Let's begin with a phenylalanine. It sits in a loop of our target, a galectin from the freshwater mussel family Unionidae, between an alanine and a proline, forming a small nonpolar patch with polar and charged residues around it. Facing it is a helical minibinder of 72 residues.

The target: MSRHKKPSVPFHKHLSLHGIDNIIIKGKVLHGGDRFNIWLQRGDGSDPEHVALVFDVRFSYGSDRNLIVCNDRKGGKWGSEERNANAFPFTYGEKFKMTIELHKDEYKIKVGEHHIKEFHHRMPVHDVDTLRVDGKVELEEVKIETILD

The starting binder: MKKKKSQEEKDFEFAVKNAIKVLSSILELYRSGEMTLEQLVQEIRQYGKNLGPQYQPAFEEIAAIFEAAAKQ

Nothing here is measured in a lab: the structures are computed, and each outcome is a model's judgment of the interface.

At the start, the binder's first helix runs past target H114, P89, F88 and E94, while its second helix meets target R65, N66 and L67 and also reaches the F88 loop. Each variant is made from the running best and compared with it. Substitutions always refer to the binder.

## Variant 1: V22A

We start with V22A, in the first helix, and the predicted effect is negative. Valine rests against target N66 and F88; with alanine, the model cannot place the binder with confidence. Losing two methyl groups probably leaves the side chain too short to support the phenylalanine. We keep the starting design.

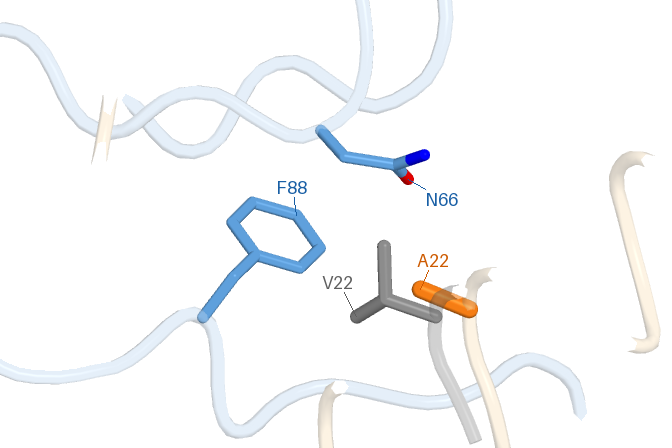
V22A beside target N66 and F88, with the old side chain in gray, the new one in orange and target residues in blue. In every panel, a dashed line is a polar contact in that particular model; the text counts only contacts that most of the models share.

## Variant 2: F14V/E43L/Y47F

F14V/E43L/Y47F underperforms badly in silico. Beforehand, binder F14 lies against target P89 and H114, E43 against target R65, and Y47 against target N66 and F88, with a hydrogen bond to the F88 backbone. Afterward, there is no reliable docking to inspect. A ring, a charge and a hydroxyl disappear together, so we cannot divide the blame.

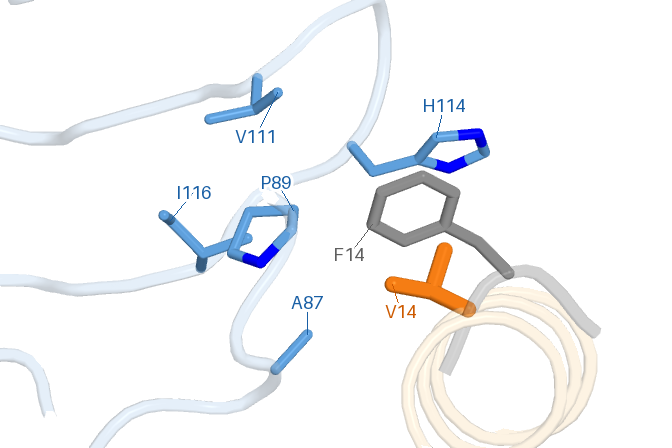
F14V, with the variant overlaid on the earlier pose, near target A87, P89, H114 and I116.

## Variant 3: Q46K

With Q46K, in the second helix, predicted binding is improved. Glutamine has no lasting partner, whereas lysine donates a hydrogen bond to the backbone of target S63, plausibly thanks to its longer reach. Elsewhere, binder loop residue M35 settles against target R65, while N18 loses its hydrogen bond to the target F88 backbone and L51 leaves target A87. This becomes the running best.

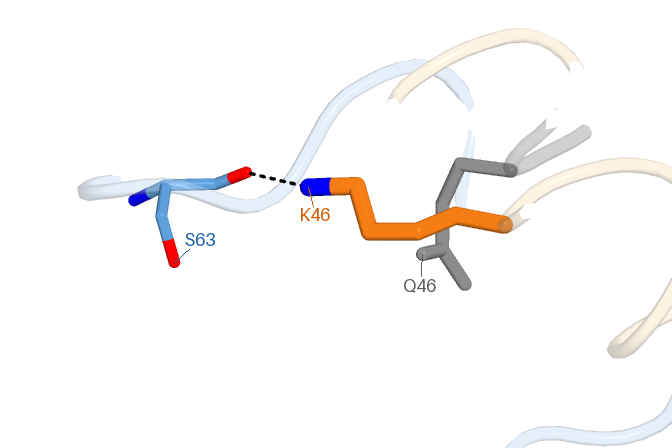
Q46K shown with target S63.

## Variant 4: N18P/V22A/E43R

N18P/V22A/E43R is far less likely to bind, by the model. The original residues touch target P89, the N66 and F88 pair, and R65, respectively; the variant has no dependable placement. Proline tends to disrupt a helix, alanine has already been unfavorable here, and arginine could repel target R65. Any of these may contribute, and none is carried forward.

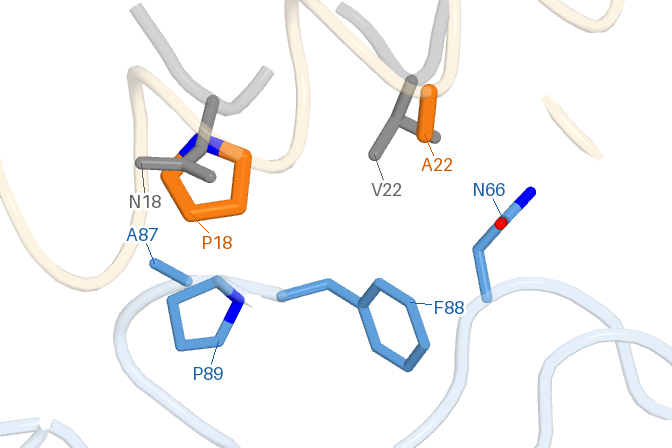
N18P and V22A, superimposed on the earlier pose, with target N66, A87, F88 and P89.

## Variant 5: Y47F

Y47F on its own outperforms the running best in silico. By this stage, the second-helix tyrosine leans on target F88 without its original hydrogen bond. Phenylalanine keeps that contact and adds target N66, while binder L51 shifts from target N86 to A87. Presumably the ring fits better without an unpartnered hydroxyl. We keep it alongside Q46K. Notice that this same substitution is part of variant 2: a group's result can conceal a useful member.

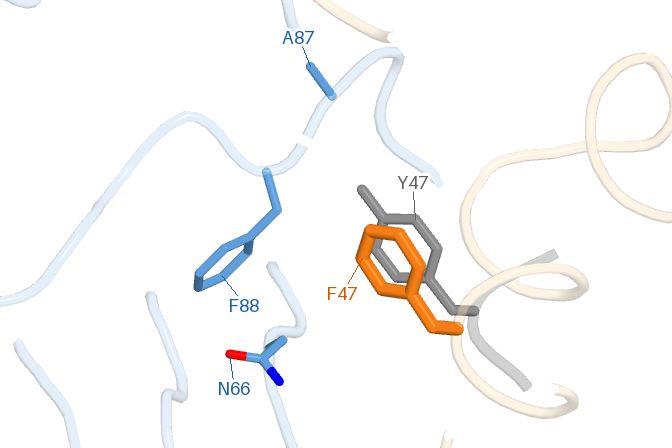
Y47F next to target N66, A87 and F88.

## Variant 6: K2A/V22A/N50A

For K2A/V22A/N50A, the predicted effect is strongly negative. Loop position 2 has no stable target contact either way. Binder A22 still reaches target N66 but loses F88, and A50 gives up target L67 while forming a backbone-to-backbone hydrogen bond with target A85. Binder N18 gains target F88, but F14 and M35 lose target I116 and R65. Thinner packing along both helices is a reasonable explanation, though no substitution is isolated.

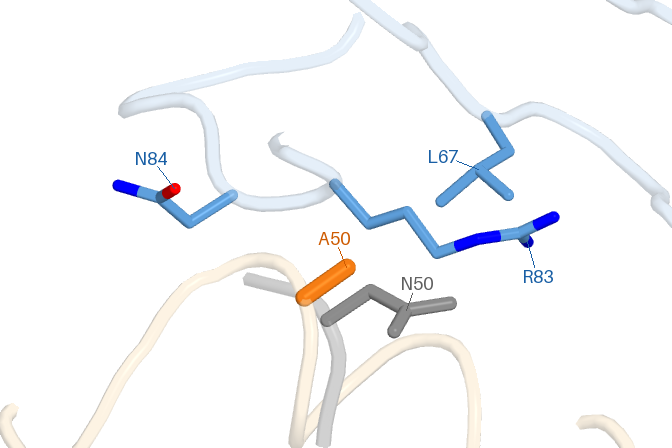
N50A with target L67, R83 and N84.

## Variant 7: F14N

F14N sharply reduces predicted binding. In the running best, this first-helix phenylalanine nestles among target A87, P89, H114 and I116. With asparagine, the model no longer settles on a convincing complex. A small polar amide is probably a poor replacement for a broad ring on this largely nonpolar surface, which suggests that F14 is an anchor.

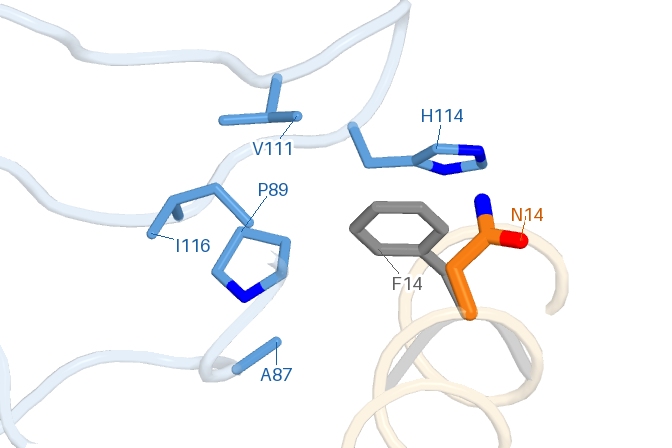
F14N, overlaid on the earlier pose, among target A87, P89, V111, H114 and I116.

## Variant 8: E43N

E43N is expected to give a weaker binder. Here the second-helix glutamate both lies alongside target R65 and forms a salt bridge with it. Asparagine stays in contact but, being neutral, cannot make that bridge, and binder M35 also lets go of the arginine. The lost charge pairing is a likely cause.

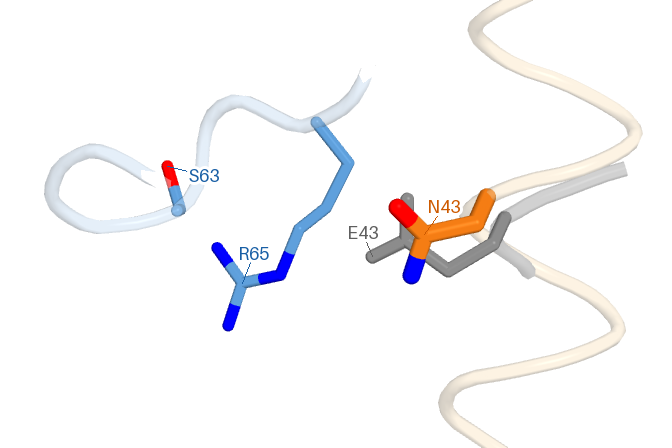
E43N beside target S63 and R65.

## Variant 9: N50L

N50L, further along the second helix, underperforms by a wide margin in silico. Asparagine sits against target L67; leucine retains that contact and adds target R83, while binder M35 loses target R65. These contacts do not explain so large a drop. Evidently, touching more of the target need not improve a prediction.

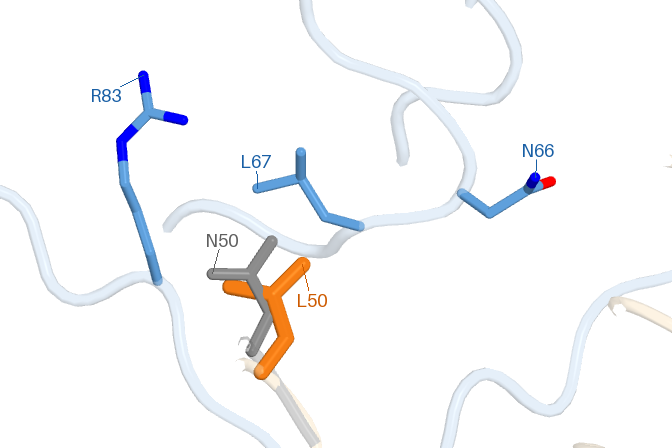
N50L with target N66, L67 and R83.

## Variant 10: K21D

K21D makes the design much less likely to bind, by the model. The first-helix lysine forms a salt bridge with target E94, whereas aspartate finds no lasting partner. Reversing the charge removes an attraction and may introduce repulsion. A new contact between binder N18 and target F88 does not make up the difference.

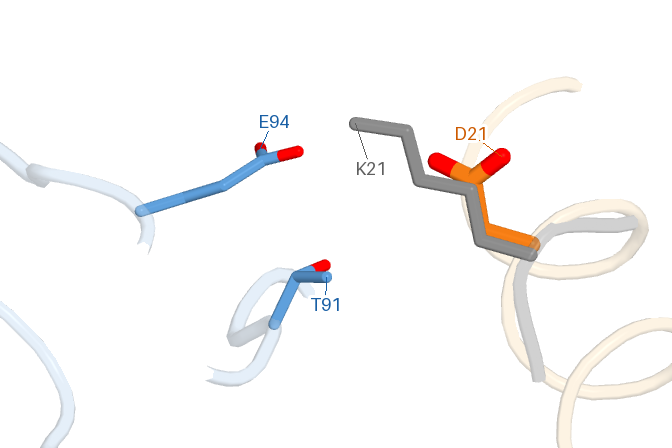
K21D near target T91 and E94.

## Variant 11: L29F

The predicted effect of L29F is negative. This first-helix leucine only grazes target R65, and phenylalanine makes no consistent contact at all. Binder M35 again parts from that arginine. Perhaps the bulkier ring disturbs its neighbors at the edge of the interface.

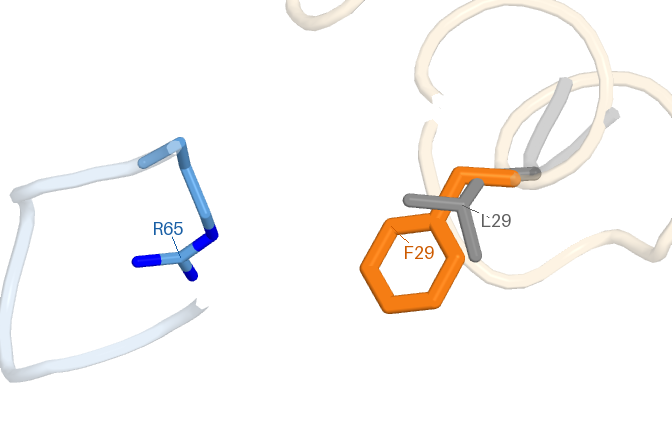
L29F shown with target R65.

## Variant 12: D11N

With D11N, predicted binding is reduced. Aspartate, early in the first helix, rests against target H114 and hydrogen-bonds to it. Asparagine preserves the bond but loses the packing, and binder F14 slips away from target I116. Since the two side chains are similar in size, the carboxylate may simply be the better partner for this histidine.

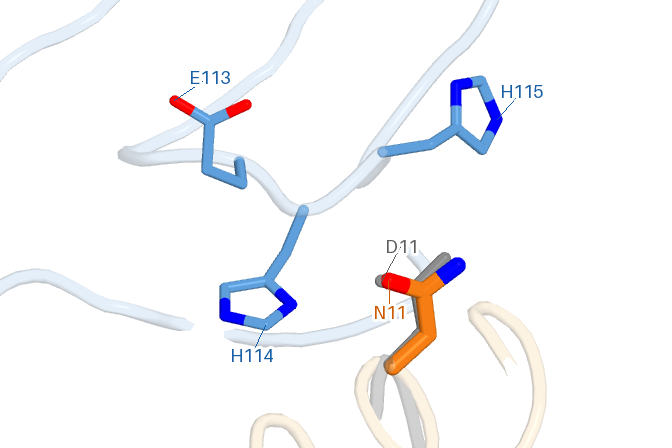
D11N beside target E113, H114 and H115.

## Variant 13: D11S/F14L/A15S

D11S/F14L/A15S is expected to be a far weaker binder. Before the change, D11 holds target H114, F14 covers the patch around target P89, and A15 brushes target N86 and A87. After it, the binder's position is uncertain. The earlier single substitutions make positions 11 and 14 plausible culprits, but we cannot tell whether leucine alone would be tolerated.

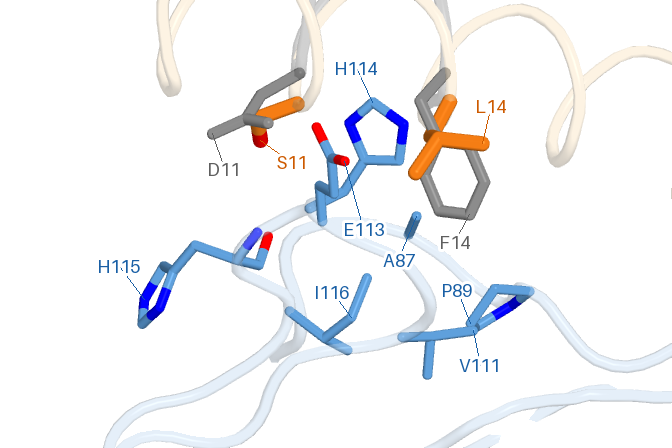
F14L and D11S, superimposed on the earlier pose, with target residues including A87, P89, H114 and I116.

## Variant 14: E43V

E43V underperforms in silico. Valine still touches target R65, but the glutamate's salt bridge is gone, along with binder M35's contact with that arginine and K46's hydrogen bond to target S63. A polar and a nonpolar replacement have now both fallen short, suggesting that glutamate's charge or length matters.

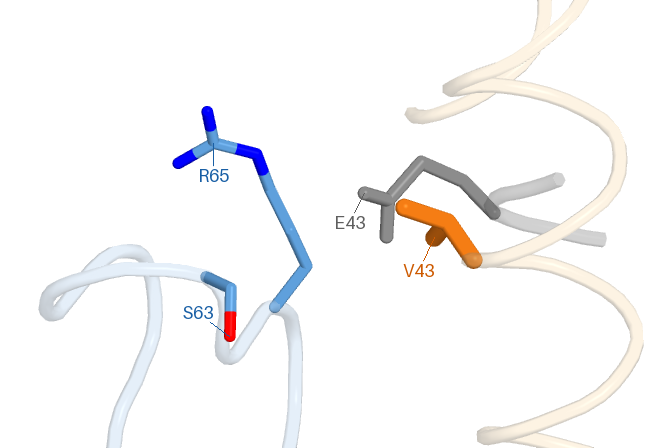
E43V next to target S63 and R65.

## Variant 15: L51N

L51N leaves predicted binding essentially unchanged. The second-helix leucine rests on target A87, while asparagine only skims the target loop from A85 to F88. Binder N50 gains a backbone-to-backbone hydrogen bond with target A85, and F14 loses target A87. These shifts may cancel out. The running best stays as it is, with leucine.

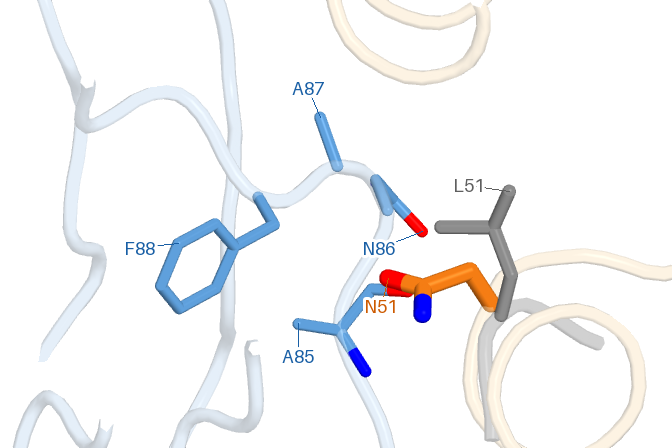
L51N along target A85, N86, A87 and F88.

## Variant 16: K46Y

K46Y is less likely to bind, by the model. Lysine's hydrogen bond to the target S63 backbone gives way to tyrosine's bonds with target D64 and R83, plus packing against target L67. Binder M35 loses target R65. The new contacts look attractive and do not readily explain the result; possibly those surrendered, or the positive charge, are worth more.

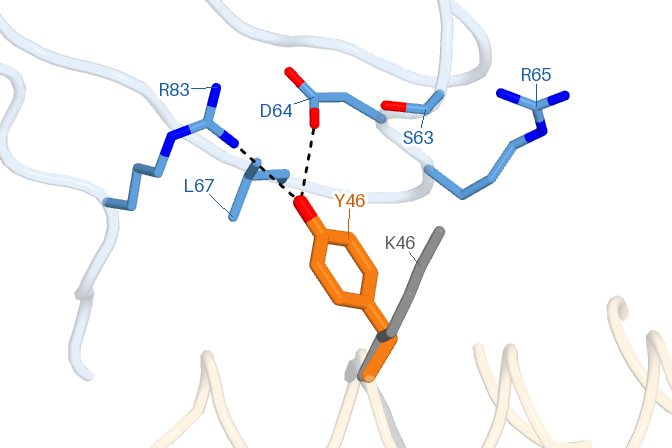
K46Y among target S63, D64, R65, L67 and R83.

## Variant 17: D11H

D11H has a negative predicted effect. Histidine stays against target H114 but lacks aspartate's hydrogen bond. Binder Q7 also loses its bond to the target E113 backbone, and F14 loses target I116. Compare asparagine, which retains only the hydrogen bond to H114: aspartate may be favored because it supplies bonding and packing together.

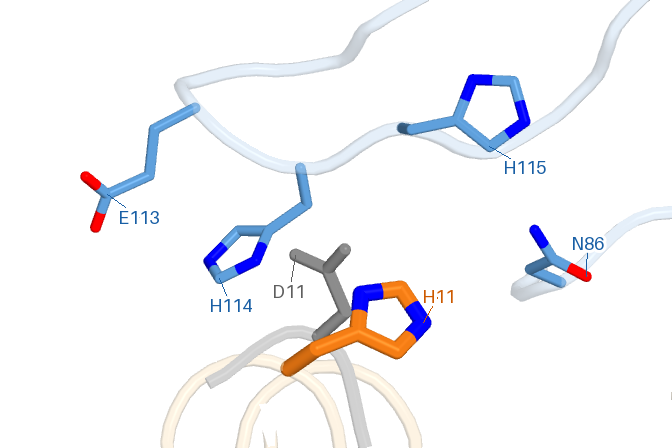
D11H with target N86, E113, H114 and H115.

## Variant 18: N18Q/I26L/I65A

N18Q/I26L/I65A improves predicted binding. Where asparagine touches only target P89, glutamine also lies against target F88 and hydrogen-bonds to its backbone. Position 26 remains marginal, with leucine brushing target R65 as well as N66, and binder position 65, in the third helix, has no stable target contact before or after. Binder F14 loses target I116.

Glutamine's extra methylene offers a tempting explanation, since it could bring the amide within easier reach of the loop. But no variant isolates it, so the credit belongs to the group, and all three substitutions enter the running best.

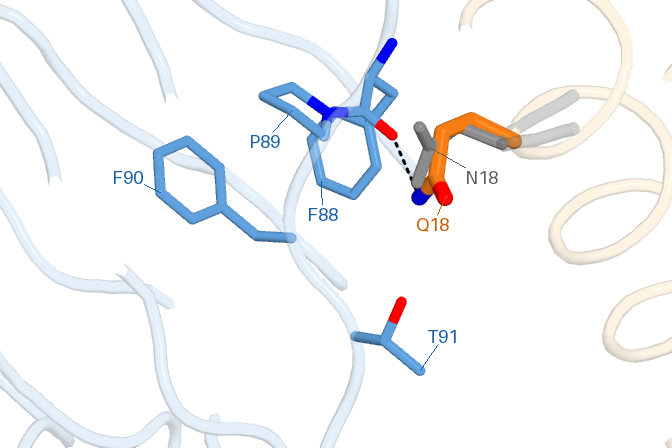
N18Q beside target F88, P89, F90 and T91.

## Variant 19: V22A

V22A, now on this updated background, is expected to weaken binding. Valine contacts target N66 and F88, whereas alanine scarcely reaches N66 and loses F88. Binder M35 also separates from target R65. As in the starting design, valine's bulk seems necessary to fill this space, and we keep it.

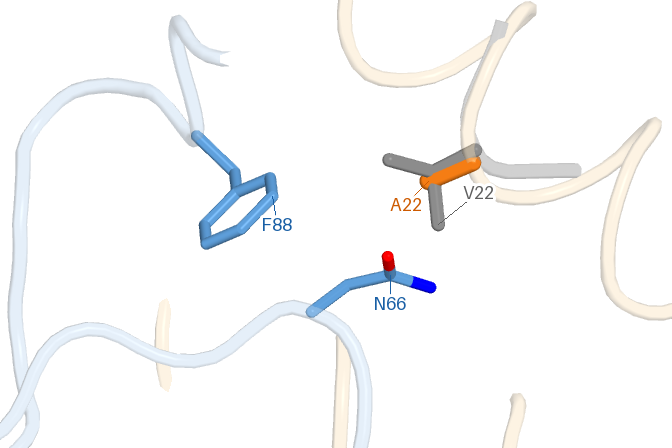
V22A shown with target N66 and F88.

## The design and its target

The overall best is variant 18, which carries N18Q/I26L/Q46K/Y47F/I65A relative to the start. It far outperforms the starting design in silico, and its interface is predicted with confidence.

Its sequence: MKKKKSQEEKDFEFAVKQAIKVLSSLLELYRSGEMTLEQLVQEIRKFGKNLGPQYQPAFEEIAAAFEAAAKQ

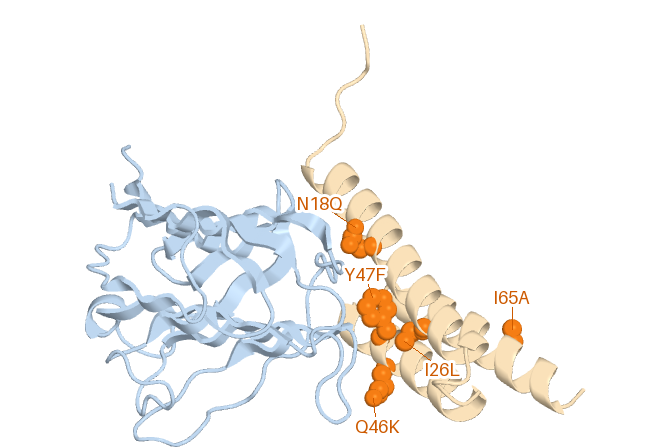
The whole final complex, with the target in pale blue, the binder in pale orange and side chains that differ from the start as orange spheres.

So what does this target want? At the center, the predictions favor nonpolar cover for its A87, F88 and P89 loop: phenylalanine at binder position 14, valine at 22, and phenylalanine over tyrosine at 47. Glutamine at 18 adds a hydrogen bond to that loop's backbone, although its benefit is seen only in combination.

Around the center, they favor matched polar partners: aspartate at 11 for target H114, lysine at 21 for target E94, and lysine at 46 for the target S63 backbone. Glutamate is preferred at 43, beside target R65, even though the final model shows packing there without the salt bridge. Binder M35 also meets that arginine, a contact missing from many lower-ranked variants, though M35 itself is never substituted. Asparagine is preferred to leucine at 50, while 51 accepts either.

Above all, the predictions argue against a small polar residue at 14, a reversed charge at 21 and leucine at 50. They also discourage shrinking 22, removing the acid at 11 or 43, and putting a bulky ring at 29 or 46.